Reshaping a nanobody against a Brucella phage tail assembly protein

A glutamate on one of the target's strands stood out at this site, because all three CDRs of the starting nanobody touched it. The target was a phage tail assembly protein from Brucella, possibly just one domain of it. Every structure and outcome here was computed from a model of the interface, and none was measured.

Target sequence: MENELTIPHKLLVPINDENGGKITELAFTEPDVGQMIDVEETSHREVERTMRMLAMMCGLPFQVFRKIKGRDIAQIVAKTESILGNVK

Starting nanobody: QVQLVESGGGLVQPGGSLRLSCAASGFTSGILVMAWFRQAPGKEREGVSWLKTSDGSTTYVDSVKDRFTISRHNANNTVYLQMNMLKPEDTAIYYCAAGPWVSTNLGASGMTYWGQGTQVTVSS

Here is the predicted structure of the unmutated complex.
Amino acid sequence: MENELTIPHKLLVPINDENGGKITELAFTEPDVGQMIDVEETSHREVERTMRMLAMMCGLPFQVFRKIKGRDIAQIVAKTESILGNVK
Amino acid sequence: QVQLVESGGGLVQPGGSLRLSCAASGFTSGILVMAWFRQAPGKEREGVSWLKTSDGSTTYVDSVKDRFTISRHNANNTVYLQMNMLKPEDTAIYYCAAGPWVSTNLGASGMTYWGQGTQVTVSS
Repeated sequence: MENELTIPHKLLVPINDENGGKITELAFTEPDVGQMIDVEETSHREVERTMRMLAMMCGLPFQVFRKIKGRDIAQIVAKTESILGNVK
Repeated sequence: QVQLVESGGGLVQPGGSLRLSCAASGFTSGILVMAWFRQAPGKEREGVSWLKTSDGSTTYVDSVKDRFTISRHNANNTVYLQMNMLKPEDTAIYYCAAGPWVSTNLGASGMTYWGQGTQVTVSS
């Protein structure tokens, strides 16, 4: 039996998907080691790596994730801190 | 990670009924949408029905509205498609799909996981 950590978030400001719709809800699932490795190879900038990790955790292409507004990202970061902040 | 397994397909006469099942296993807590798609011979895969796992709300493509019902079993991530008043044009491979985000666009773009499909044939 595995501990499954998932954090839902309803966007305060829906964002455009690439097909004419609006994304309204996301689920962030704890990343695995492979995802963490993949993100490390993408950028030297810590903020960008964190955002790419969050995008991967909710299954969005990074270009779509970049459309998330500041008030949503602030809440997302606070909610996901326990998943991302438990690494020592 | 997530596996989807469909069952319940078969051959049925026009006007008949079938109930498809989709059992989800693995890390399912990150699934916010479960859906049925279908692909008829020589055609592109099209969405049929969607269910949002958070509140149970459902959506259907117009061609199956009032004939098909998507539902979910209480205690697990098993999703059903009750198909009534079947027509020959409903003949297709039916696929279960699931994904981690919700969009107002009810297409395949948010679907991360797909089953292998189950054949439904409506013929005299």

Numbering is sequential along each chain and follows no antibody scheme. The glutamate was target Glu25, which formed a salt bridge with binder Lys52, while CDR3 ran alongside the target from Lys22 to Ala27. Each candidate was built on the working design, meaning the best so far, and compared with it.

Candidate 1. p.Leu32Lys was a large predicted regression from the working design. Binder Leu32, in CDR1, had rested against target Glu25, Leu26 and Ala27, and the lysine version could not be placed reliably. A positive charge near a glutamate sounds attractive, but this spot probably needed a nonpolar side chain to cover the strand.

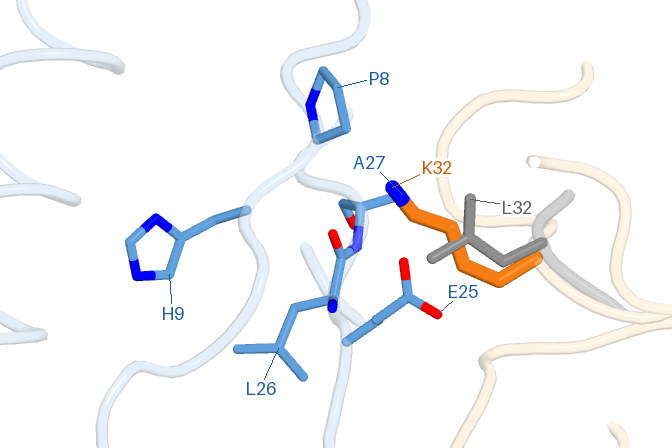
p.Leu32Lys laid onto the earlier pose near target Glu25, Leu26 and Ala27, with the old side chain gray, the new one orange and target residues blue. Here and below, any dashes link polar atoms that lie close in one sampled model; the text goes by what most predictions agree on, which may be fewer bonds.

Candidate 2. p.Phe27Tyr left the modelled binder about as sticky as before. This CDR1 ring had lain against target Glu2 and Glu4, and tyrosine kept only Glu4. Its added hydroxyl apparently offered little here, so phenylalanine stayed.

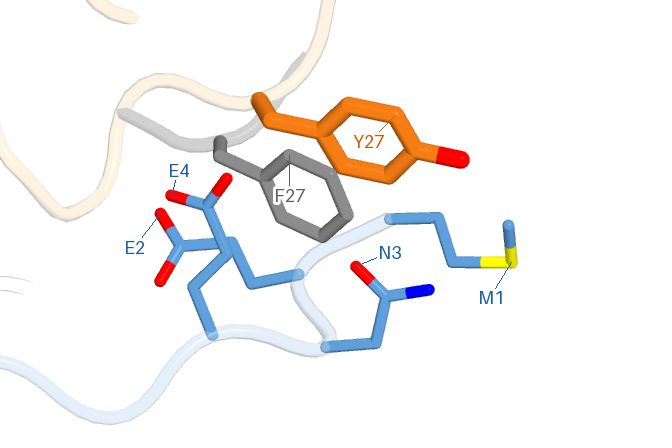
p.Phe27Tyr beside target Met1 through Glu4.

Candidate 3. My read on p.Phe27Asn/p.Asn105Tyr was a large loss in predicted affinity. Binder Asn105, in CDR3, had nestled against target Asn19 and hydrogen-bonded to its backbone. No dependable pose emerged. A bulky ring may have fitted that loop poorly, but Phe27 was removed too, so the blame could not be assigned.

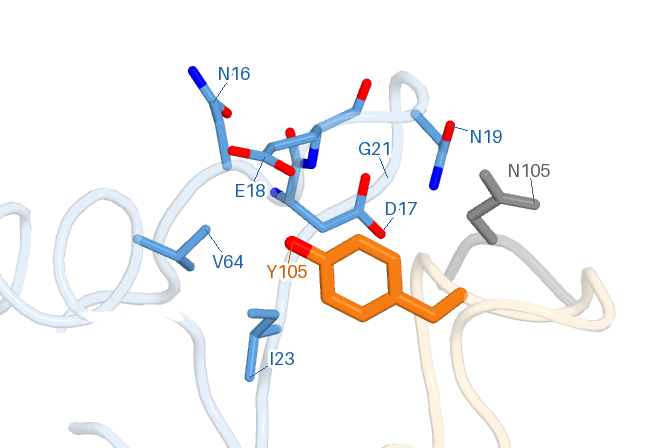
p.Asn105Tyr laid onto the earlier pose near target Asp17, Glu18 and Asn19.

Candidate 4. With p.Ser54Tyr, the computed complex seemed far more loosely bound. Binder Ser54, in CDR2, had only grazed target Glu25, and the variant had no trustworthy pose. So light a contact explained little, though tyrosine may have crowded the neighboring salt bridge.

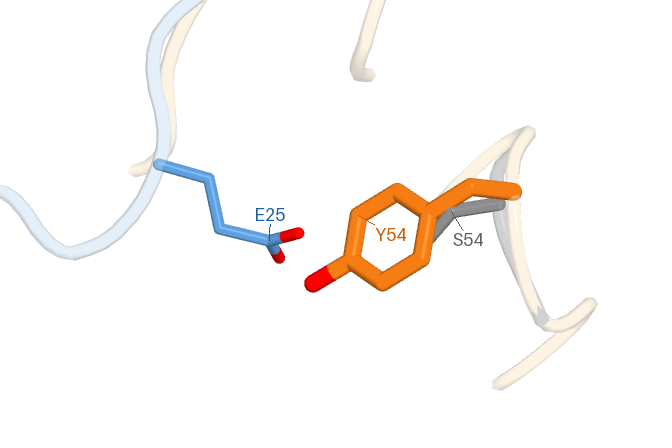
p.Ser54Tyr laid onto the earlier pose beside target Glu25.

Candidate 5. p.Gly30Ala was a predicted step back. Binder Gly30, in CDR1, had brushed target Thr6, Ala27 and Thr29, while the alanine version's placement was uncertain. Losing glycine's flexibility may have cost more than one methyl group could repay in that pose.

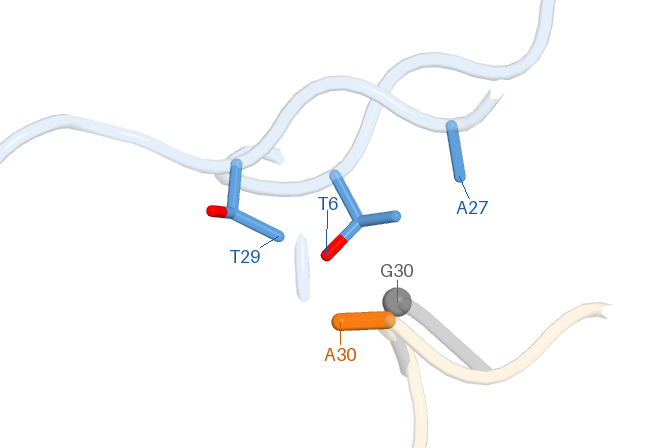
p.Gly30Ala near target Thr6, Ala27 and Thr29.

Candidate 6. p.Val102Asn made the modelled binder much less sticky. Binder Val102, in CDR3, had formed backbone hydrogen bonds with target Thr24 and Glu25 and leaned on Glu25. The variant found no convincing pose. Valine's branched side chain favors an extended backbone, and asparagine probably supported that pairing less well.

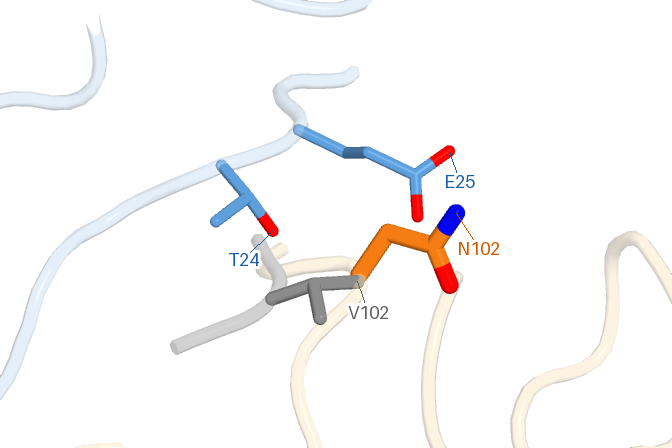
p.Val102Asn laid onto the earlier pose beside target Thr24 and Glu25.

Candidate 7. I read p.Thr104Ser as a loss in expected affinity. Binder Thr104, in CDR3, had gripped the backbone of target Lys22 with both its own backbone and its side chain. Serine retained a hydroxyl yet gave no reliable pose, suggesting that threonine's branching helped hold the loop in shape.

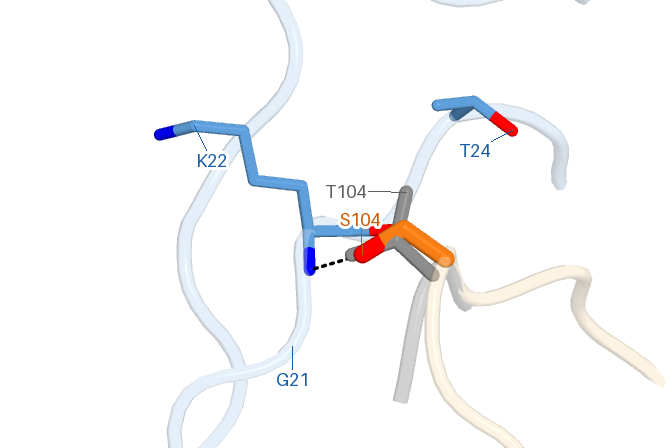
p.Thr104Ser near target Gly21, Lys22 and Thr24.

Candidate 8. With p.Ser103Gly/p.Thr104Val, the predicted complex seemed much looser. Binder Ser103 had hydrogen-bonded to target Asp17 and the Lys22 backbone, which Thr104 also held. The pair removed both hydroxyls, and the pose became uncertain. Those polar anchors probably mattered, though their separate shares were unknown.

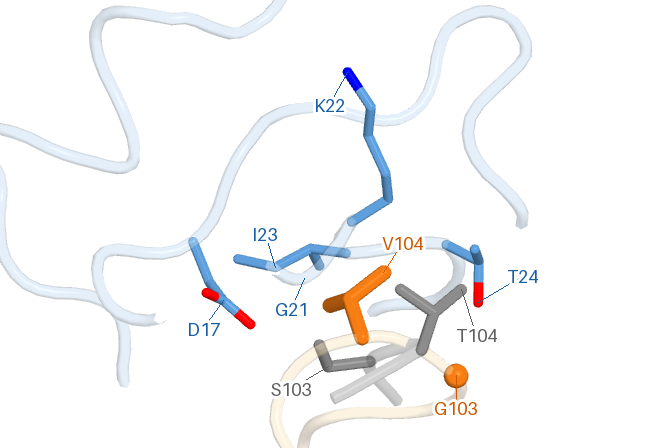
p.Ser103Gly/p.Thr104Val laid onto the earlier pose near target Asp17 and Gly21 through Thr24.

Candidate 9. p.Leu32Arg/p.Val102His fell far behind the working design in the prediction. Both original side chains had pressed on target Glu25, and the variant could not be positioned with confidence. Neither replacement was isolated, but the result fitted the earlier hints that these positions preferred nonpolar residues.

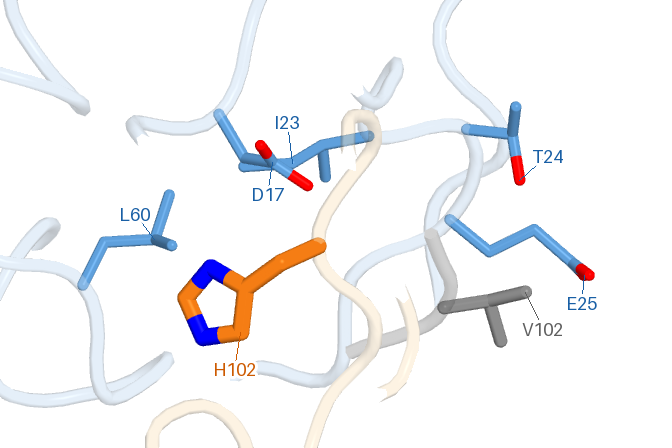
p.Val102His laid onto the earlier pose near target Ile23, Thr24 and Glu25.

Candidate 10. p.Thr104Asp rendered the binder less sticky in the model. Threonine's two-way hold on target Lys22 gave way to an uncertain pose. Aspartate lacks both the branching and the hydroxyl donor, and a nearby target lysine was apparently not enough to compensate.

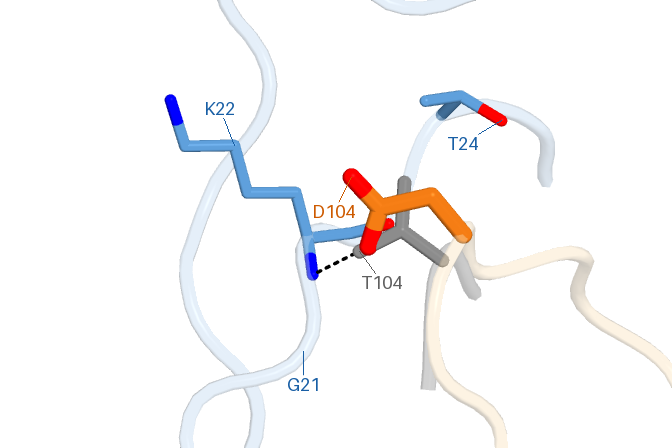
p.Thr104Asp near target Gly21, Lys22 and Thr24.

Candidate 11. My take on p.Phe27Met/p.Ser29Arg was no real difference in predicted affinity. Binder Met27 kept the contact with target Glu4 but not Glu2. Next along CDR1, Arg29 traded serine's hydrogen bond to target Thr6 for a salt bridge with Glu2. The exchanges may have cancelled, and neither was kept.

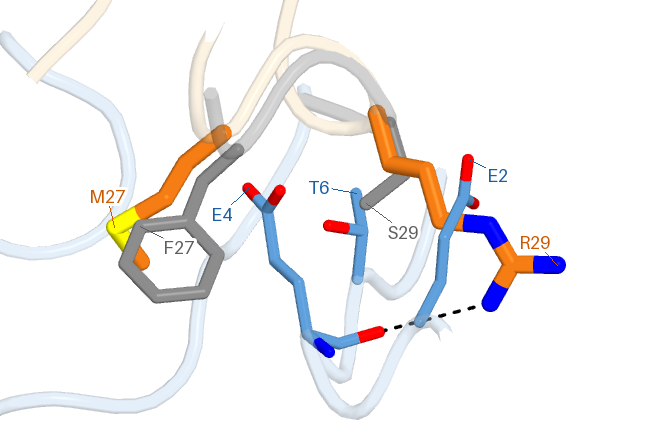
p.Phe27Met/p.Ser29Arg near target Glu2, Glu4 and Thr6.

Candidate 12. With p.Phe27His, the computed complex seemed about as tightly bound. Histidine lay against target Glu4 and hydrogen-bonded to it, but no longer covered Glu2, and binder Ser103 lost its bond to the target Lys22 backbone. Position 27 looked tolerant, with little to gain.

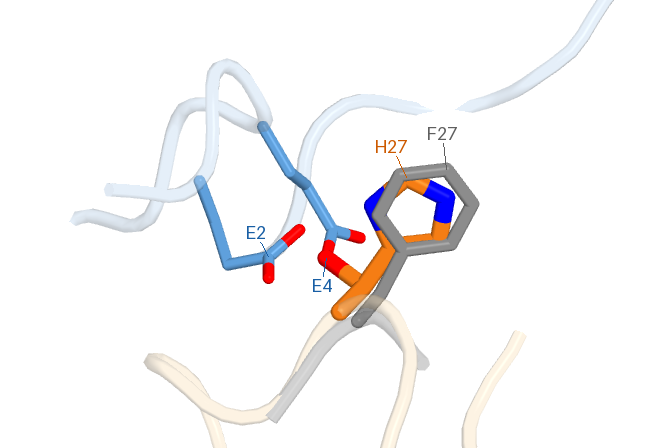
p.Phe27His beside target Glu2 and Glu4.

Candidate 13. p.Trp101Tyr was a predicted improvement and became the working design. Binder Trp101, in CDR3, had sat against target Ile23, Leu26 and Leu60 and hydrogen-bonded to the Gly59 backbone. Tyrosine kept the hydrophobic contacts but dropped that bond, and binder Asn105 lost its bond to the target Asn19 backbone. The contacts did not explain the gain; perhaps the smaller ring fitted the patch more comfortably.

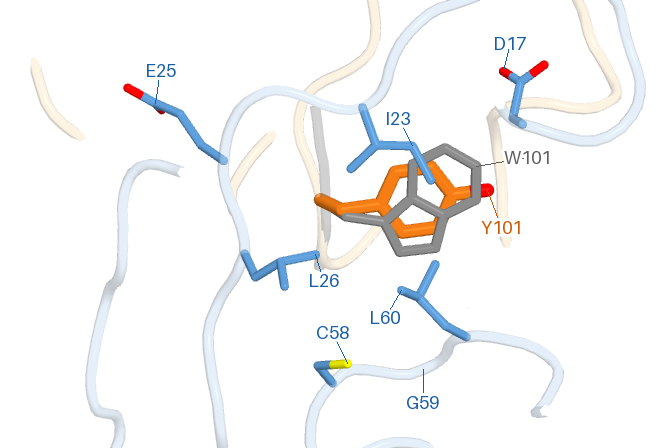
p.Trp101Tyr among target Ile23, Leu26, Gly59 and Leu60.

Candidate 14. p.Ser29Tyr/p.Ser109Tyr left the modelled binder far less sticky. Binder Ser29, by then hydrogen-bonded to target Glu4 and Thr6, became a ring lying on Glu4 and Thr29. In CDR3, Tyr109 exchanged serine's bond to target Asn19 for packing along Asp17 to Asn19 and a bond to the Glu18 backbone. Binder Pro100 reached target Gly59 but lost its backbone pairing with Ala27, while binder Phe27 left target Glu4 and binder Tyr101 left target Leu26. Together, the two rings may have levered the binder out of place.

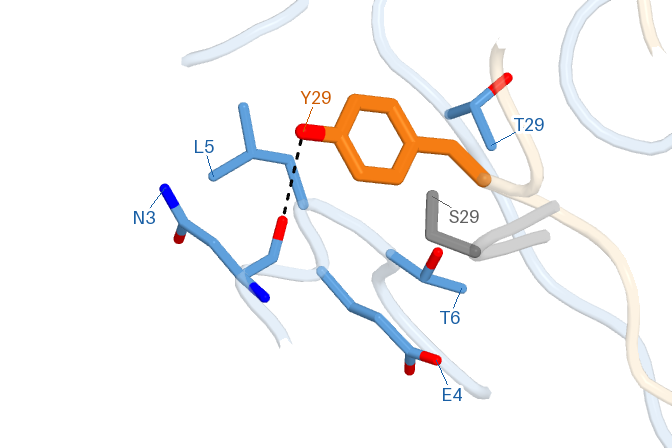
p.Ser29Tyr near target Glu4, Thr6 and Thr29.

Candidate 15. I read p.Gly30Leu as no real change in expected affinity. Where glycine had skimmed target Thr6, Ala27 and Thr29, leucine skimmed Thr29, Met56, Met57 and Gly59. Binder Ser29, Pro100 and Ser109 gained contacts with target Thr29, Gly59 and Asn19, respectively, but the hydrogen bonds to target Thr6 and Ala27 and the packing of binder Phe27 disappeared. It looked like an even trade, and glycine stayed.

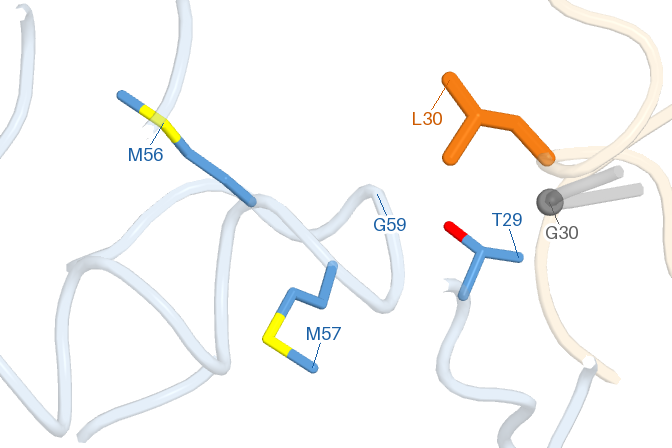
p.Gly30Leu near target Thr29, Met56, Met57 and Gly59, with the old binder laid onto the new pose.

Candidate 16. With p.Thr104Asp, now alongside Tyr101, the predicted complex again seemed looser. This time aspartate kept the hydrogen bonds to target Lys22 and also packed against it, while binder Ser29 gained a bond to the target Glu4 backbone. Those contacts did not account for the loss, although threonine's preference for an extended backbone might.

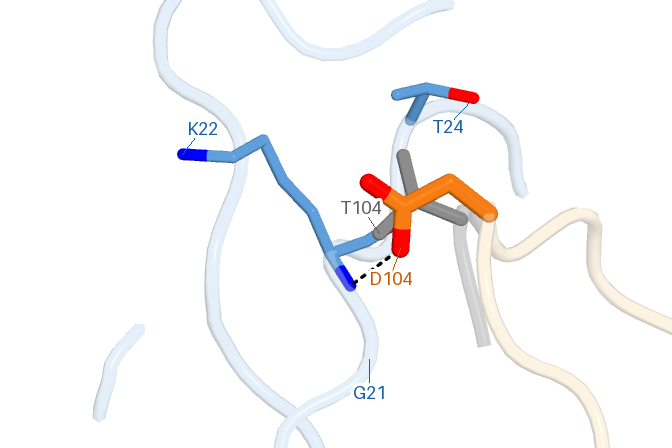
p.Thr104Asp beside target Gly21, Lys22 and Thr24.

Candidate 17. p.Ser29Val/p.Ser54Asn improved on the working design in the prediction, and both replacements were carried forward. The pose shifted. Binder Val29 gave up serine's bonds to target Glu4 and Thr6 and sat lightly near Thr29, Met56, Met57 and Gly59. Binder Asn54 hydrogen-bonded to target Glu25, where serine had no steady contact. The backbones of binder Gly30 and Ser109 gained bonds to target Thr29 and Asn19, respectively. Lost were binder Phe27 on target Glu4, Pro100 on Ala27 and Tyr101 on Leu26. Similar losses had accompanied candidate 14, so they were not decisive alone. The new polar contacts may have outweighed them, but neither replacement could be credited separately.

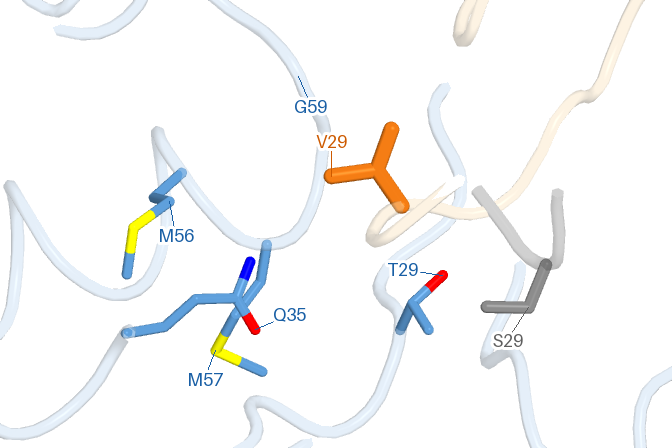
p.Ser29Val near target Thr29, Met56, Met57 and Gly59, with the old binder laid onto the new pose.

Candidate 18. p.Gly30Met made the modelled binder stickier and joined the working design. Methionine preserved glycine's backbone bond to target Thr29 and added packing against Thr6 and Ala27. Its flexible, nonpolar chain probably filled space available in the shifted pose. Alanine and leucine had been tried before that shift, so context may have mattered as much as shape.

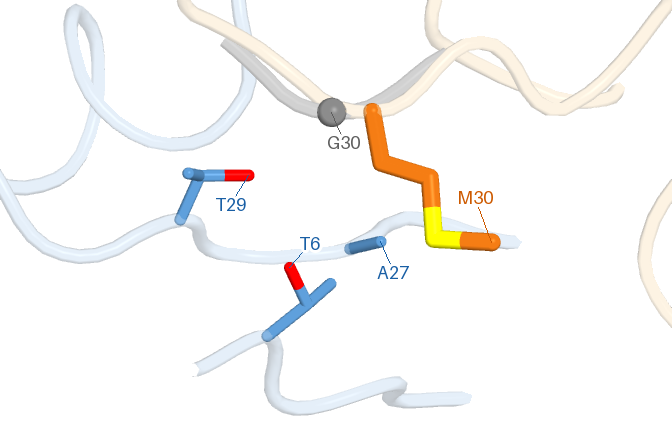
p.Gly30Met against target Thr6, Ala27 and Thr29.

Candidate 19. My read on p.Ala108Ser was a loss in predicted affinity, so alanine stayed. Neither residue at this CDR3 position touched the target steadily. Any effect was presumably indirect, perhaps through the shape of the loop.

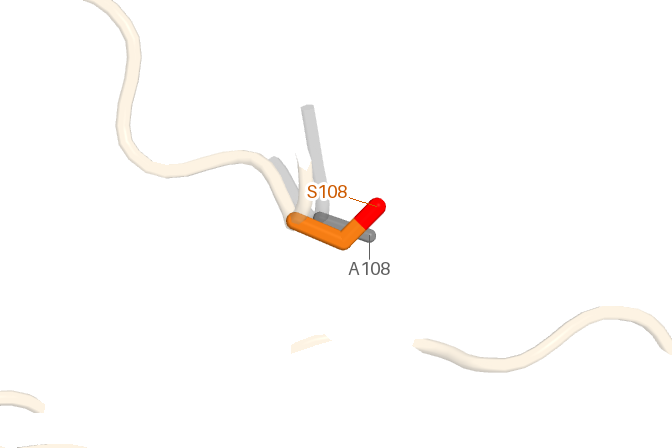
p.Ala108Ser, with no target residue close enough to be drawn.

The best design overall was candidate 18, carrying p.Ser29Val/p.Gly30Met/p.Ser54Asn/p.Trp101Tyr. It was predicted to bind far better than the start, with moderate confidence in its interface.

Final nanobody: QVQLVESGGGLVQPGGSLRLSCAASGFTVMILVMAWFRQAPGKEREGVSWLKTNDGSTTYVDSVKDRFTISRHNANNTVYLQMNMLKPEDTAIYYCAAGPYVSTNLGASGMTYWGQGTQVTVSS

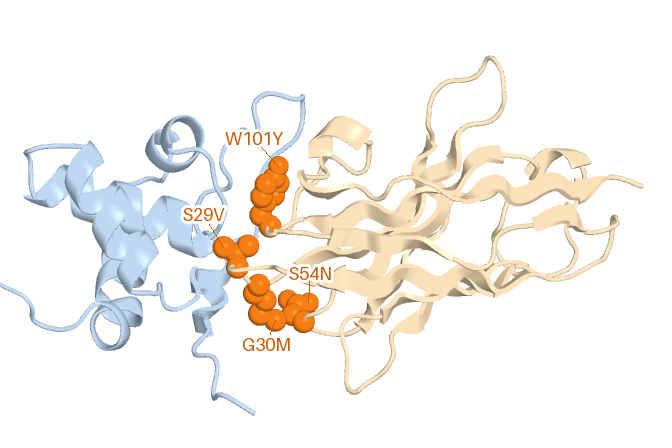
The whole final complex, with the target pale blue, the binder pale orange and the side chains that differ from the start as orange spheres.

For this target, the predictions favored a CDR3 paired backbone to backbone with target Lys22, Thr24 and Glu25. That meant branched Val102 and Thr104 on the binder, with Ser103 offering a hydroxyl to target Asp17. Binder Tyr101 suited the hydrophobic Ile23 and Leu60 patch better than tryptophan, while small, polar Asn105 and Ser109 met target Asn19.

Around target Glu25, the favored binder had nonpolar Leu32, positive Lys52 and a compact hydrogen-bonding Asn54, the last introduced only together with Val29. In the resulting pose, flexible Met30 covered target Thr6 and Ala27. Binder position 27 offered little leverage.

The predictions argued against charge at binder position 32, polar replacements at 102, giving up threonine at 104, tyrosine at 54 and serine at 108. Tyrosines at 29, 105 and 109 also looked risky, though each was tried only in a pair. Extra contacts alone were a poor guide to which design the models preferred.